# Mutating an antibody Fv against a small, acid-soluble spore protein

The target is an alpha/beta-type small, acid-soluble spore protein from Bacillota, a family that protects DNA in dormant spores.

Target sequence: MPKNAKSPSGKGKQKKPKELTPLDRLKLEIAKELGLAEKIASAGWAELTAAESGRLGGVLNRRLKELQLAIGPKGTLIPTAKS

Starting Fv: VH: QVQLVQSGAEVKKPGSSVKVSCKASGGSFSYYVFGWVRQAPGQGLEWVGSVLMFNGLTNYARKFQGRVTITADKSSNIAYMELTSLRFEDTAVYYCARRPLFYPTDDDYYDEDDQDVWGQGTTVTVSS VL: QSALTQPPSASGSPGQSVTISCTGTYNDAGRIDYASWYQQHAGKVPKLMIFETNMRASGVPDRFSGSKSGNTASLTVSGLQAEDEADYYCSSFMLFKLMWVFGGGTKLTVL

Structure prediction before any mutation:
Amino acid sequence: MPKNAKSPSGKGKQKKPKELTPLDRLKLEIAKELGLAEKIASAGWAELTAAESGRLGGVLNRRLKELQLAIGPKGTLIPTAKS
Amino acid sequence: QVQLVQSGAEVKKPGSSVKVSCKASGGSFSYYVFGWVRQAPGQGLEWVGSVLMFNGLTNYARKFQGRVTITADKSSNIAYMELTSLRFEDTAVYYCARRPLFYPTDDDYYDEDDQDVWGQGTTVTVSS
Amino acid sequence: QSALTQPPSASGSPGQSVTISCTGTYNDAGRIDYASWYQQHAGKVPKLMIFETNMRASGVPDRFSGSKSGNTASLTVSGLQAEDEADYYCSSFMLFKLMWVFGGGTKLTVL
Repeated sequence: MPKNAKSPSGKGKQKKPKELTPLDRLKLEIAKELGLAEKIASAGWAELTAAESGRLGGVLNRRLKELQLAIGPKGTLIPTAKS
Repeated sequence: QVQLVQSGAEVKKPGSSVKVSCKASGGSFSYYVFGWVRQAPGQGLEWVGSVLMFNGLTNYARKFQGRVTITADKSSNIAYMELTSLRFEDTAVYYCARRPLFYPTDDDYYDEDDQDVWGQGTTVTVSS
Repeated sequence: QSALTQPPSASGSPGQSVTISCTGTYNDAGRIDYASWYQQHAGKVPKLMIFETNMRASGVPDRFSGSKSGNTASLTVSGLQAEDEADYYCSSFMLFKLMWVFGGGTKLTVL
């Protein structure tokens, strides 16, 4: 495996399995809250109605604001507020 | 190599309050959540509440809503849990634990500093 | 009240495999997106064994493995050893609610 520039000390590094991005995980969390998880798993994100997609987007925006996060590169979440 | 060191054991009377501290030493600032988890004698782990260290945002288990206040002092890297109106059933070991809000994915690797860290626990005994 | 259900006990003989289940609901408190598993020996602090459903924590032998299917996470201990006798807790974390939920725990006995 390629060696990162991070700790060379011999700490126990593990290669991560493929994971959802932080944004994807937040979206899925919201989808589960809204009762859409089984529909997405069986039929895909594209099968959400406009109403369902709008609700998900609205909740996403509210949650990002509450956590003081913004969408960053490659589906990352980054702080919006300067302390 | 983050360590969480908690304040010492407390003996309290019913109706009083307790404030437990949890100081993180080592490591660097990041987007971490500090959780408070308790364990009554012979019982399982029970989440009390959490604080996001970055901005002080909290959430509490419904059972403790109204009796618990969790705060964070980002400058000193200390989280606090205060539990009021103590009852005999609040007798427990109170752990603080730190985890990332989400695990970093910059390079397809985890390291030990990205894993959950637990404090040694603070025994709170409520007796008359 | 635990939204994550574990069997209260499990057992196996040395060398066998044991699987401990952790089942929730798709409501807020019972959702399992990514599971963690903690081992607790009597009188000790909990120790992280598995995080992110299937990643072993540092120093955890590879005979401990985790998986998830639907809203059920599983911890499998293969090649069971006497020192594996402990309480095991699953947990899940809801990112936007900062909600950290634990199962009721499973006492694993090594016969």

The site spans a lysine-rich loop around Lys16, helical surfaces around Glu29 and Leu67, and the stretch near Pro79. H: and L: mark the binder's heavy and light chains, each numbered sequentially, and target residues have no prefix. All structures and binding effects here come from prediction, with no laboratory measurement. Each variant is compared with the parent, the best design so far.

## L:Phe96Tyr/L:Lys97Arg

Relative to the parent, L:Phe96Tyr/L:Lys97Arg is predicted to bind better. In CDR-L3, L:Tyr96 keeps the phenylalanine's packing against Leu26, Glu29, Ile30 and Arg63. It gives up Leu67 but adds Glu33, Val59 and a backbone hydrogen bond with Arg63. L:Lys97 only grazes Glu33, whereas arginine's broad guanidinium group forms a salt bridge with it. Either mutation could be responsible, and both carry forward.

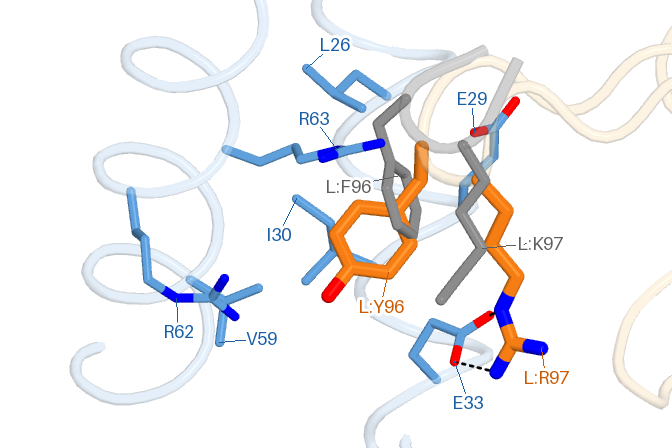
L:Phe96Tyr/L:Lys97Arg beside Leu26, Glu29, Glu33 and Arg63, with old side chains gray, new ones orange and target residues blue. In every panel, a dashed line is a polar contact in that particular model; the discussion ignores those that don't recur across predictions.

## H:Asn55Leu

The predicted outcome of H:Asn55Leu is no real change in binding. In CDR-H2, the asparagine hydrogen-bonds to Gln68 and the Glu66 backbone. Leucine cannot, but its packing against Leu67 and Gln68 may compensate. The parent stays.

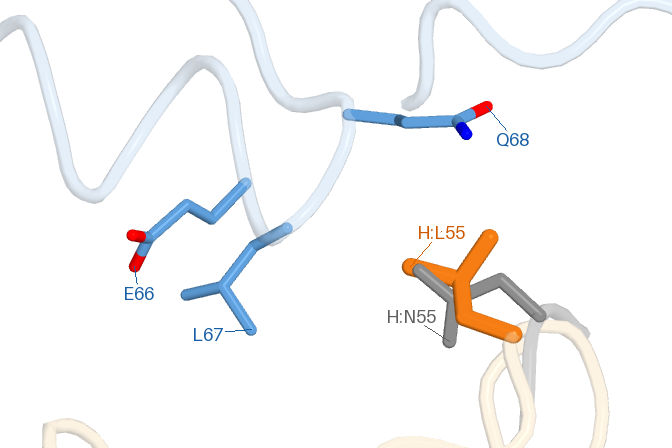
H:Asn55Leu beside Glu66, Leu67 and Gln68.

## H:Leu57Trp/H:Thr105Gln

The Fv with H:Leu57Trp/H:Thr105Gln is a weaker predicted hit than the parent. At CDR-H2 position 57, tryptophan lies against Arg63 instead of Leu67. In CDR-H3, H:Gln105 keeps Pro22 and adds Thr76. Losing the leucine-to-leucine contact may be the cost, though neither mutation is isolated.

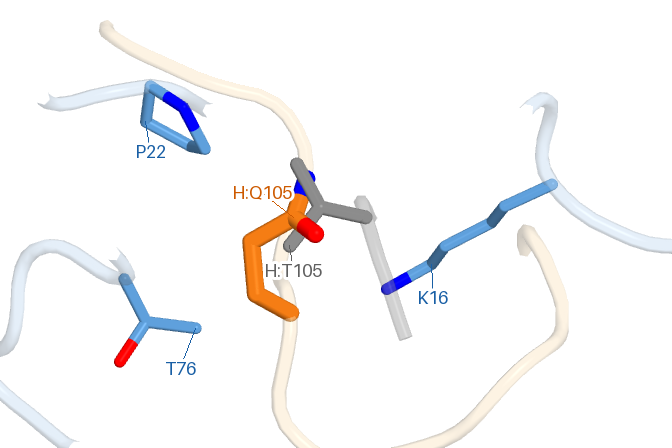
H:Thr105Gln beside Lys16, Pro22 and Thr76.

## H:Tyr31Gly/H:Leu57Phe

With H:Tyr31Gly/H:Leu57Phe engineered in, the target is expected to find the Fv an unchanged partner. Glycine removes the CDR-H1 tyrosine's packing on Leu69 and Pro79, while H:Leu101 picks up Leu69. H:Phe57 retains Leu67 and adds Arg63. The tyrosine may be dispensable, or the effects may cancel. Neither mutation is kept.

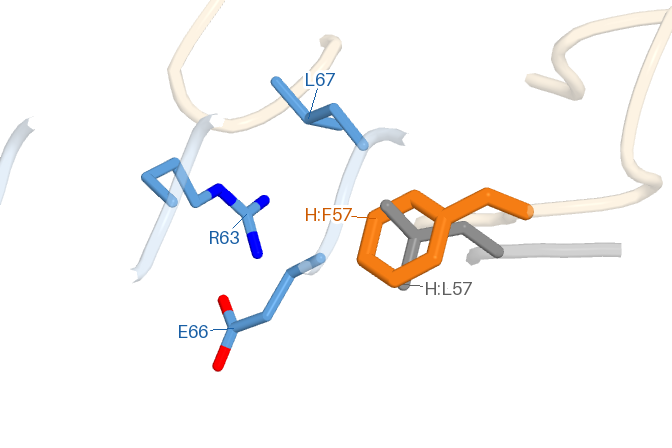
H:Leu57Phe beside Arg63, Glu66 and Leu67.

## L:Arg97Ala

Once L:Arg97Ala is introduced, the Fv becomes a weaker binder in the model. Alanine loses the salt bridge and packing with Glu33, merely brushing Glu29, and the pose shifts. This suggests that a long, positive side chain matters opposite this acidic patch.

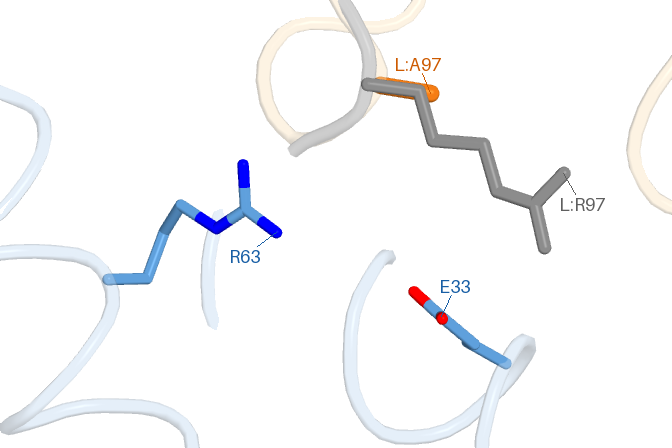
L:Arg97Ala with Glu33 and Arg63.

## H:Asn55Tyr/H:Pro104Lys

H:Asn55Tyr/H:Pro104Lys is predicted to bind worse than the parent. H:Tyr55 still touches Gln68 but loses the asparagine's hydrogen bonds. In CDR-H3, H:Pro104 has a backbone hydrogen bond to Lys16, while the lysine makes no stable contact. A ring may fit poorly at 55, or the positive charge may be unwelcome near the basic loop.

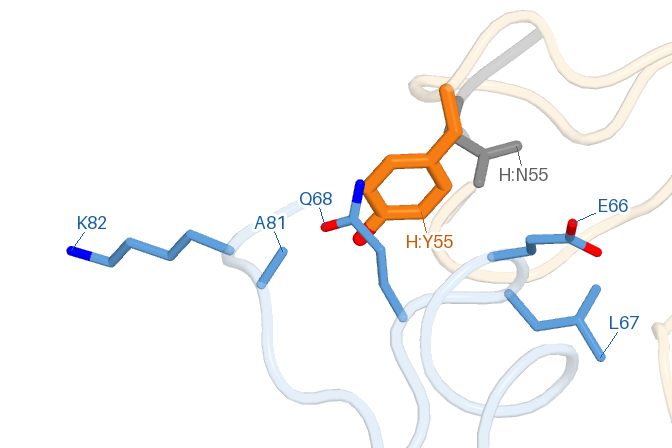
H:Asn55Tyr beside Glu66, Leu67, Gln68, Ala81 and Lys82.

## H:Leu57Tyr/L:Tyr34His

The computed outcome of H:Leu57Tyr/L:Tyr34His is a loss of binding. H:Tyr57 keeps Leu67 and hydrogen-bonds to Arg63. In CDR-L1, the shorter histidine retains Arg25 but loses the tyrosine's packing on Glu19 and its hydrogen bond to the Leu20 backbone. The pose shifts, and the cost cannot be assigned to either mutation.

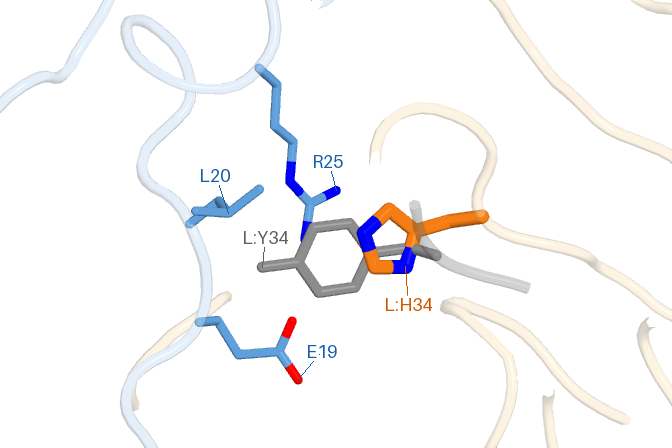
L:Tyr34His beside Glu19, Leu20 and Arg25.

## H:Tyr31Arg/L:Arg97Ile

The H:Tyr31Arg/L:Arg97Ile variant is a weaker predicted hit. Neither new side chain holds a contact, so the packing from position 31 on Leu69 and Pro79 disappears along with the Glu33 salt bridge, and the pose moves. Given the alanine result, losing L:Arg97 could be enough to explain this.

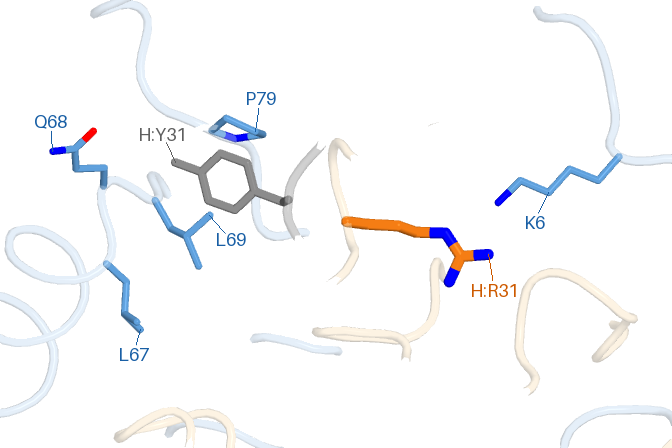
H:Tyr31Arg with Lys6, Leu67, Gln68, Leu69 and Pro79.

## H:Tyr31Asn

If H:Tyr31Asn is engineered in, the target is predicted to find the Fv a tighter partner. Asparagine gives up the tyrosine's packing and only skims Pro79. However, H:Phe54 now packs on Leu69, and L:Leu98 on Leu67. The smaller residue may let these hydrophobic side chains settle against the target. This variant becomes the parent.

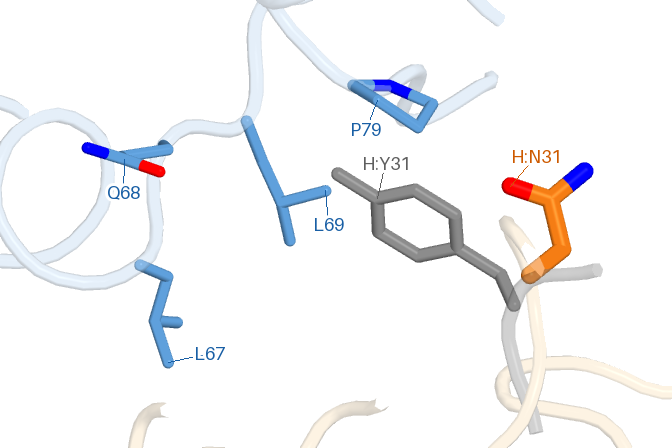
H:Tyr31Asn beside Leu67, Gln68, Leu69 and Pro79.

## L:Tyr96Gln

With L:Tyr96Gln, the Fv is expected to become a weaker binder. Glutamine hydrogen-bonds to Arg63 and keeps Leu26 and Glu29, but loses Ile30, Glu33 and Val59. The pose shifts, and L:Leu95 and L:Leu98 leave Leu67. A flexible amide apparently cannot replace the ring on this partly hydrophobic helical surface.

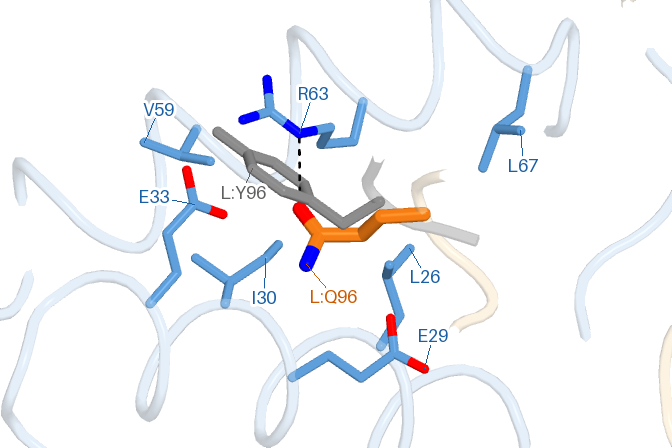
L:Tyr96Gln among Leu26, Glu29, Ile30, Val59 and Arg63.

## H:Asp111Asn

Relative to the parent, H:Asp111Asn is expected to bind about the same. This CDR-H3 aspartate has no stable target contact, and asparagine only brushes Lys13, so the charge seems to matter little. The parent stays.

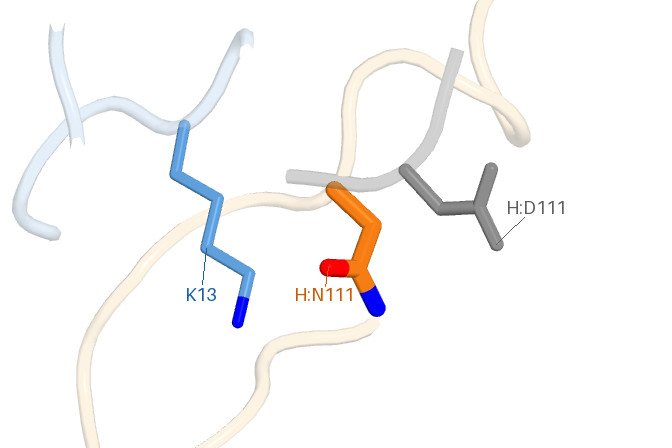
H:Asp111Asn near Lys13, with the old binder laid onto the new pose.

## H:Asn31Ile/H:Asn55Phe

The predicted outcome of H:Asn31Ile/H:Asn55Phe is a large loss of binding. In the parent, H:Asn31 hardly meets Pro79, while H:Asn55 hydrogen-bonds to Gln68 and the Leu67 backbone. Position 55 therefore has more to lose, but the variant's placement is too uncertain to read new contacts.

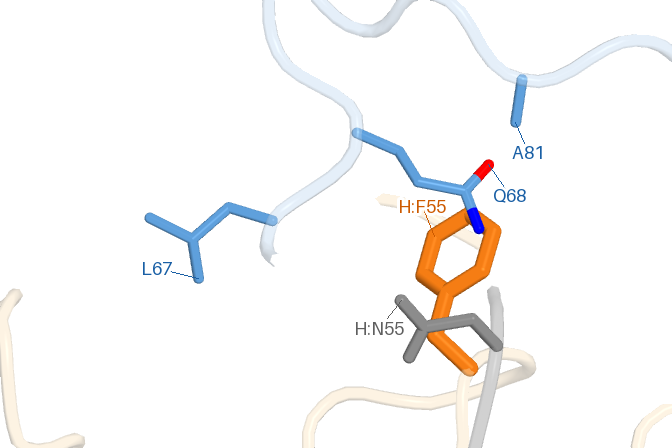
H:Asn55Phe with Leu67, Gln68 and Ala81.

## H:Phe102Tyr/H:Thr105Pro

The Fv with H:Phe102Tyr/H:Thr105Pro is a stronger predicted hit. In CDR-H3, H:Tyr102 preserves the packing on Pro22 and Leu77 and adds a hydrogen bond to the Leu77 backbone, plausibly through its hydroxyl. H:Thr105 only grazes Glu19 and Pro22, whereas proline packs on Lys16 and may stiffen the loop. The pose shifts, with H:Pro104 meeting Pro22 and the H:Tyr103 backbone bonding to Arg25. Both mutations carry forward, their contributions unseparated.

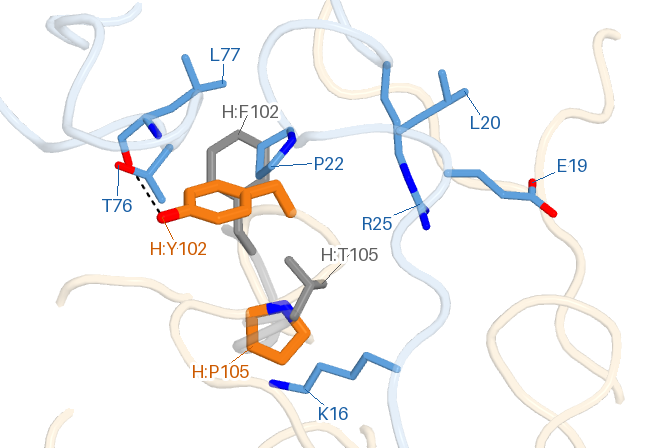
H:Phe102Tyr/H:Thr105Pro beside Lys16, Pro22, Arg25 and Leu77.

## L:Tyr34Lys

Given L:Tyr34Lys, the target is expected to find the Fv a looser partner. Lysine keeps the packing on Arg25 and gains a salt bridge with Glu19. Yet the pose shifts, breaking the H:Tyr103 bond to Arg25 and the L:Asp33 salt bridge with Lys32. The new ion pair apparently does not repay those losses.

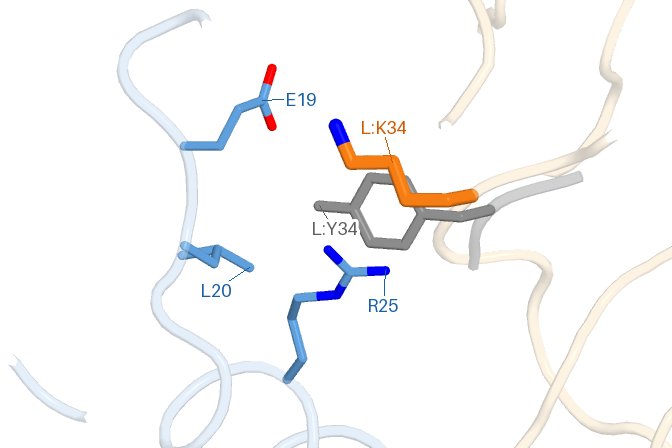
L:Tyr34Lys beside Glu19, Leu20 and Arg25.

## H:Leu57Val/L:Met94Ser

Once H:Leu57Val/L:Met94Ser is introduced, the modelled binding is neither tighter nor weaker. H:Val57 holds Leu67 and adds Gln68. In CDR-L3, serine hydrogen-bonds to Glu29, which methionine only skims. The pose shifts, and losing the H:Asn55 bond to Gln68 and the H:Tyr103 bond to Arg25 may offset these gains. Neither mutation is kept.

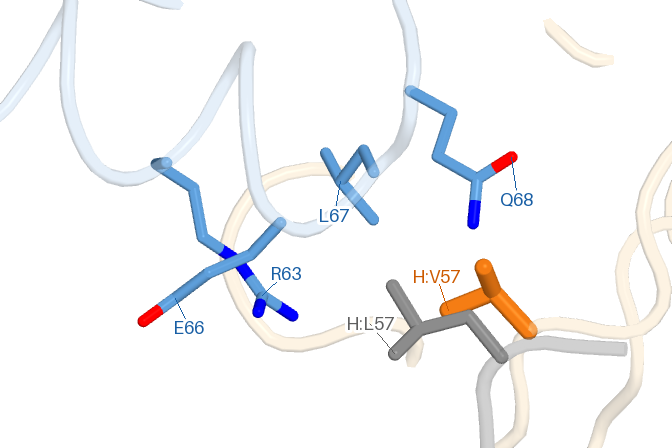
H:Leu57Val beside Arg63, Glu66, Leu67 and Gln68.

## H:Pro104Asp

H:Pro104Asp is predicted to bind about as well as the parent. Aspartate trades proline's packing on Lys16, Thr21 and Pro22 for a backbone hydrogen bond to Lys16. H:Pro105 picks up Pro22 and Thr76, and H:Asp106 pairs with Lys74, but H:Tyr103 loses its bond to Arg25. The exchanges seem to balance, and the parent stays.

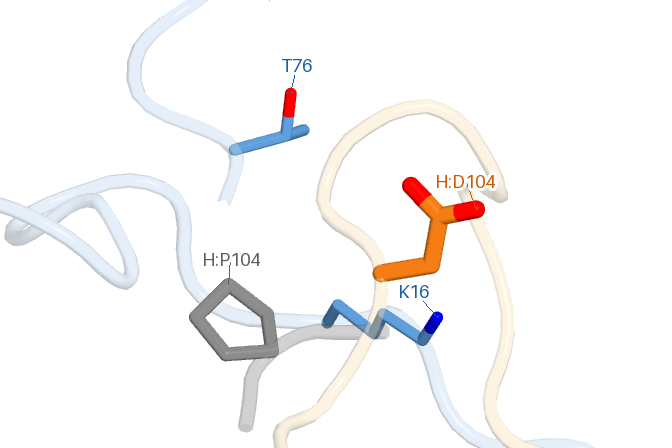
H:Pro104Asp near Lys16 and Thr76, with the old binder laid onto the new pose.

## H:Asn55Phe

The computed outcome of H:Asn55Phe is a large loss of binding, with no reliable placement on the target. Phenylalanine cannot make the asparagine's hydrogen bonds to Gln68 and the Leu67 backbone. Since leucine is tolerated in an earlier parent, ring size or shape is the likelier problem. This mutation could also account for the loss with H:Asn31Ile/H:Asn55Phe.

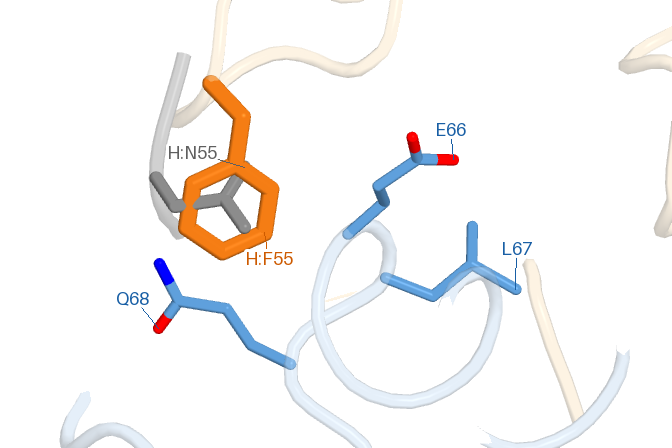
H:Asn55Phe with Glu66, Leu67 and Gln68.

## What the predictions favor

The best design carries H:Tyr31Asn/H:Phe102Tyr/H:Thr105Pro/L:Phe96Tyr/L:Lys97Arg. It is predicted to bind far better than the start, with moderate confidence in the modelled interface.

Final Fv: VH: QVQLVQSGAEVKKPGSSVKVSCKASGGSFSNYVFGWVRQAPGQGLEWVGSVLMFNGLTNYARKFQGRVTITADKSSNIAYMELTSLRFEDTAVYYCARRPLYYPPDDDYYDEDDQDVWGQGTTVTVSS VL: QSALTQPPSASGSPGQSVTISCTGTYNDAGRIDYASWYQQHAGKVPKLMIFETNMRASGVPDRFSGSKSGNTASLTVSGLQAEDEADYYCSSFMLYRLMWVFGGGTKLTVL

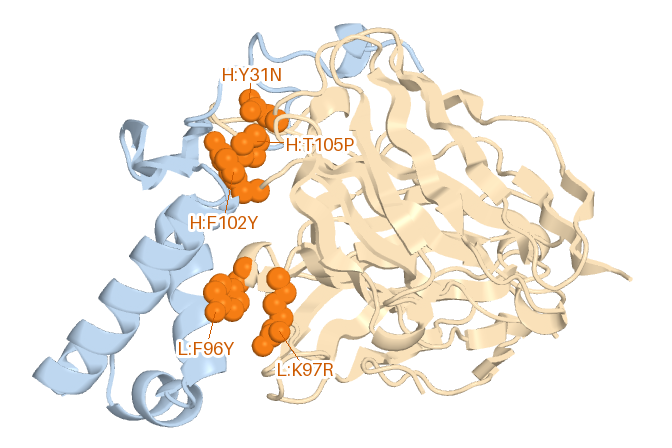
The whole final complex, with the target pale blue, the binder pale orange and side chains that differ from the start as orange spheres.

On the target's helices, the predictions favor an aromatic residue at L:96 covering Leu26, Ile30 and Val59, with arginine at L:97 opposite Glu33. Near Leu67 and Leu69, they favor a small asparagine at H:31, a compact side chain at H:55, and a hydrophobic one at H:57 that keeps hold of Leu67.

In CDR-H3, they favor H:Tyr102 against Pro22 and Leu77 together with H:Pro105 against Lys16. The unmutated H:Asp107 and H:Asp108 complement Lys16 and Lys18, while L:Tyr34 and L:Glu52 engage Arg25. H:104 tolerates aspartate, and H:111 tolerates asparagine.

The predictions argue against aromatic rings at H:55, especially phenylalanine, and against glutamine at L:96, uncharged aliphatic residues at L:97 and lysine at L:34. A new hydrogen bond or salt bridge offers little when it displaces the contacts around it.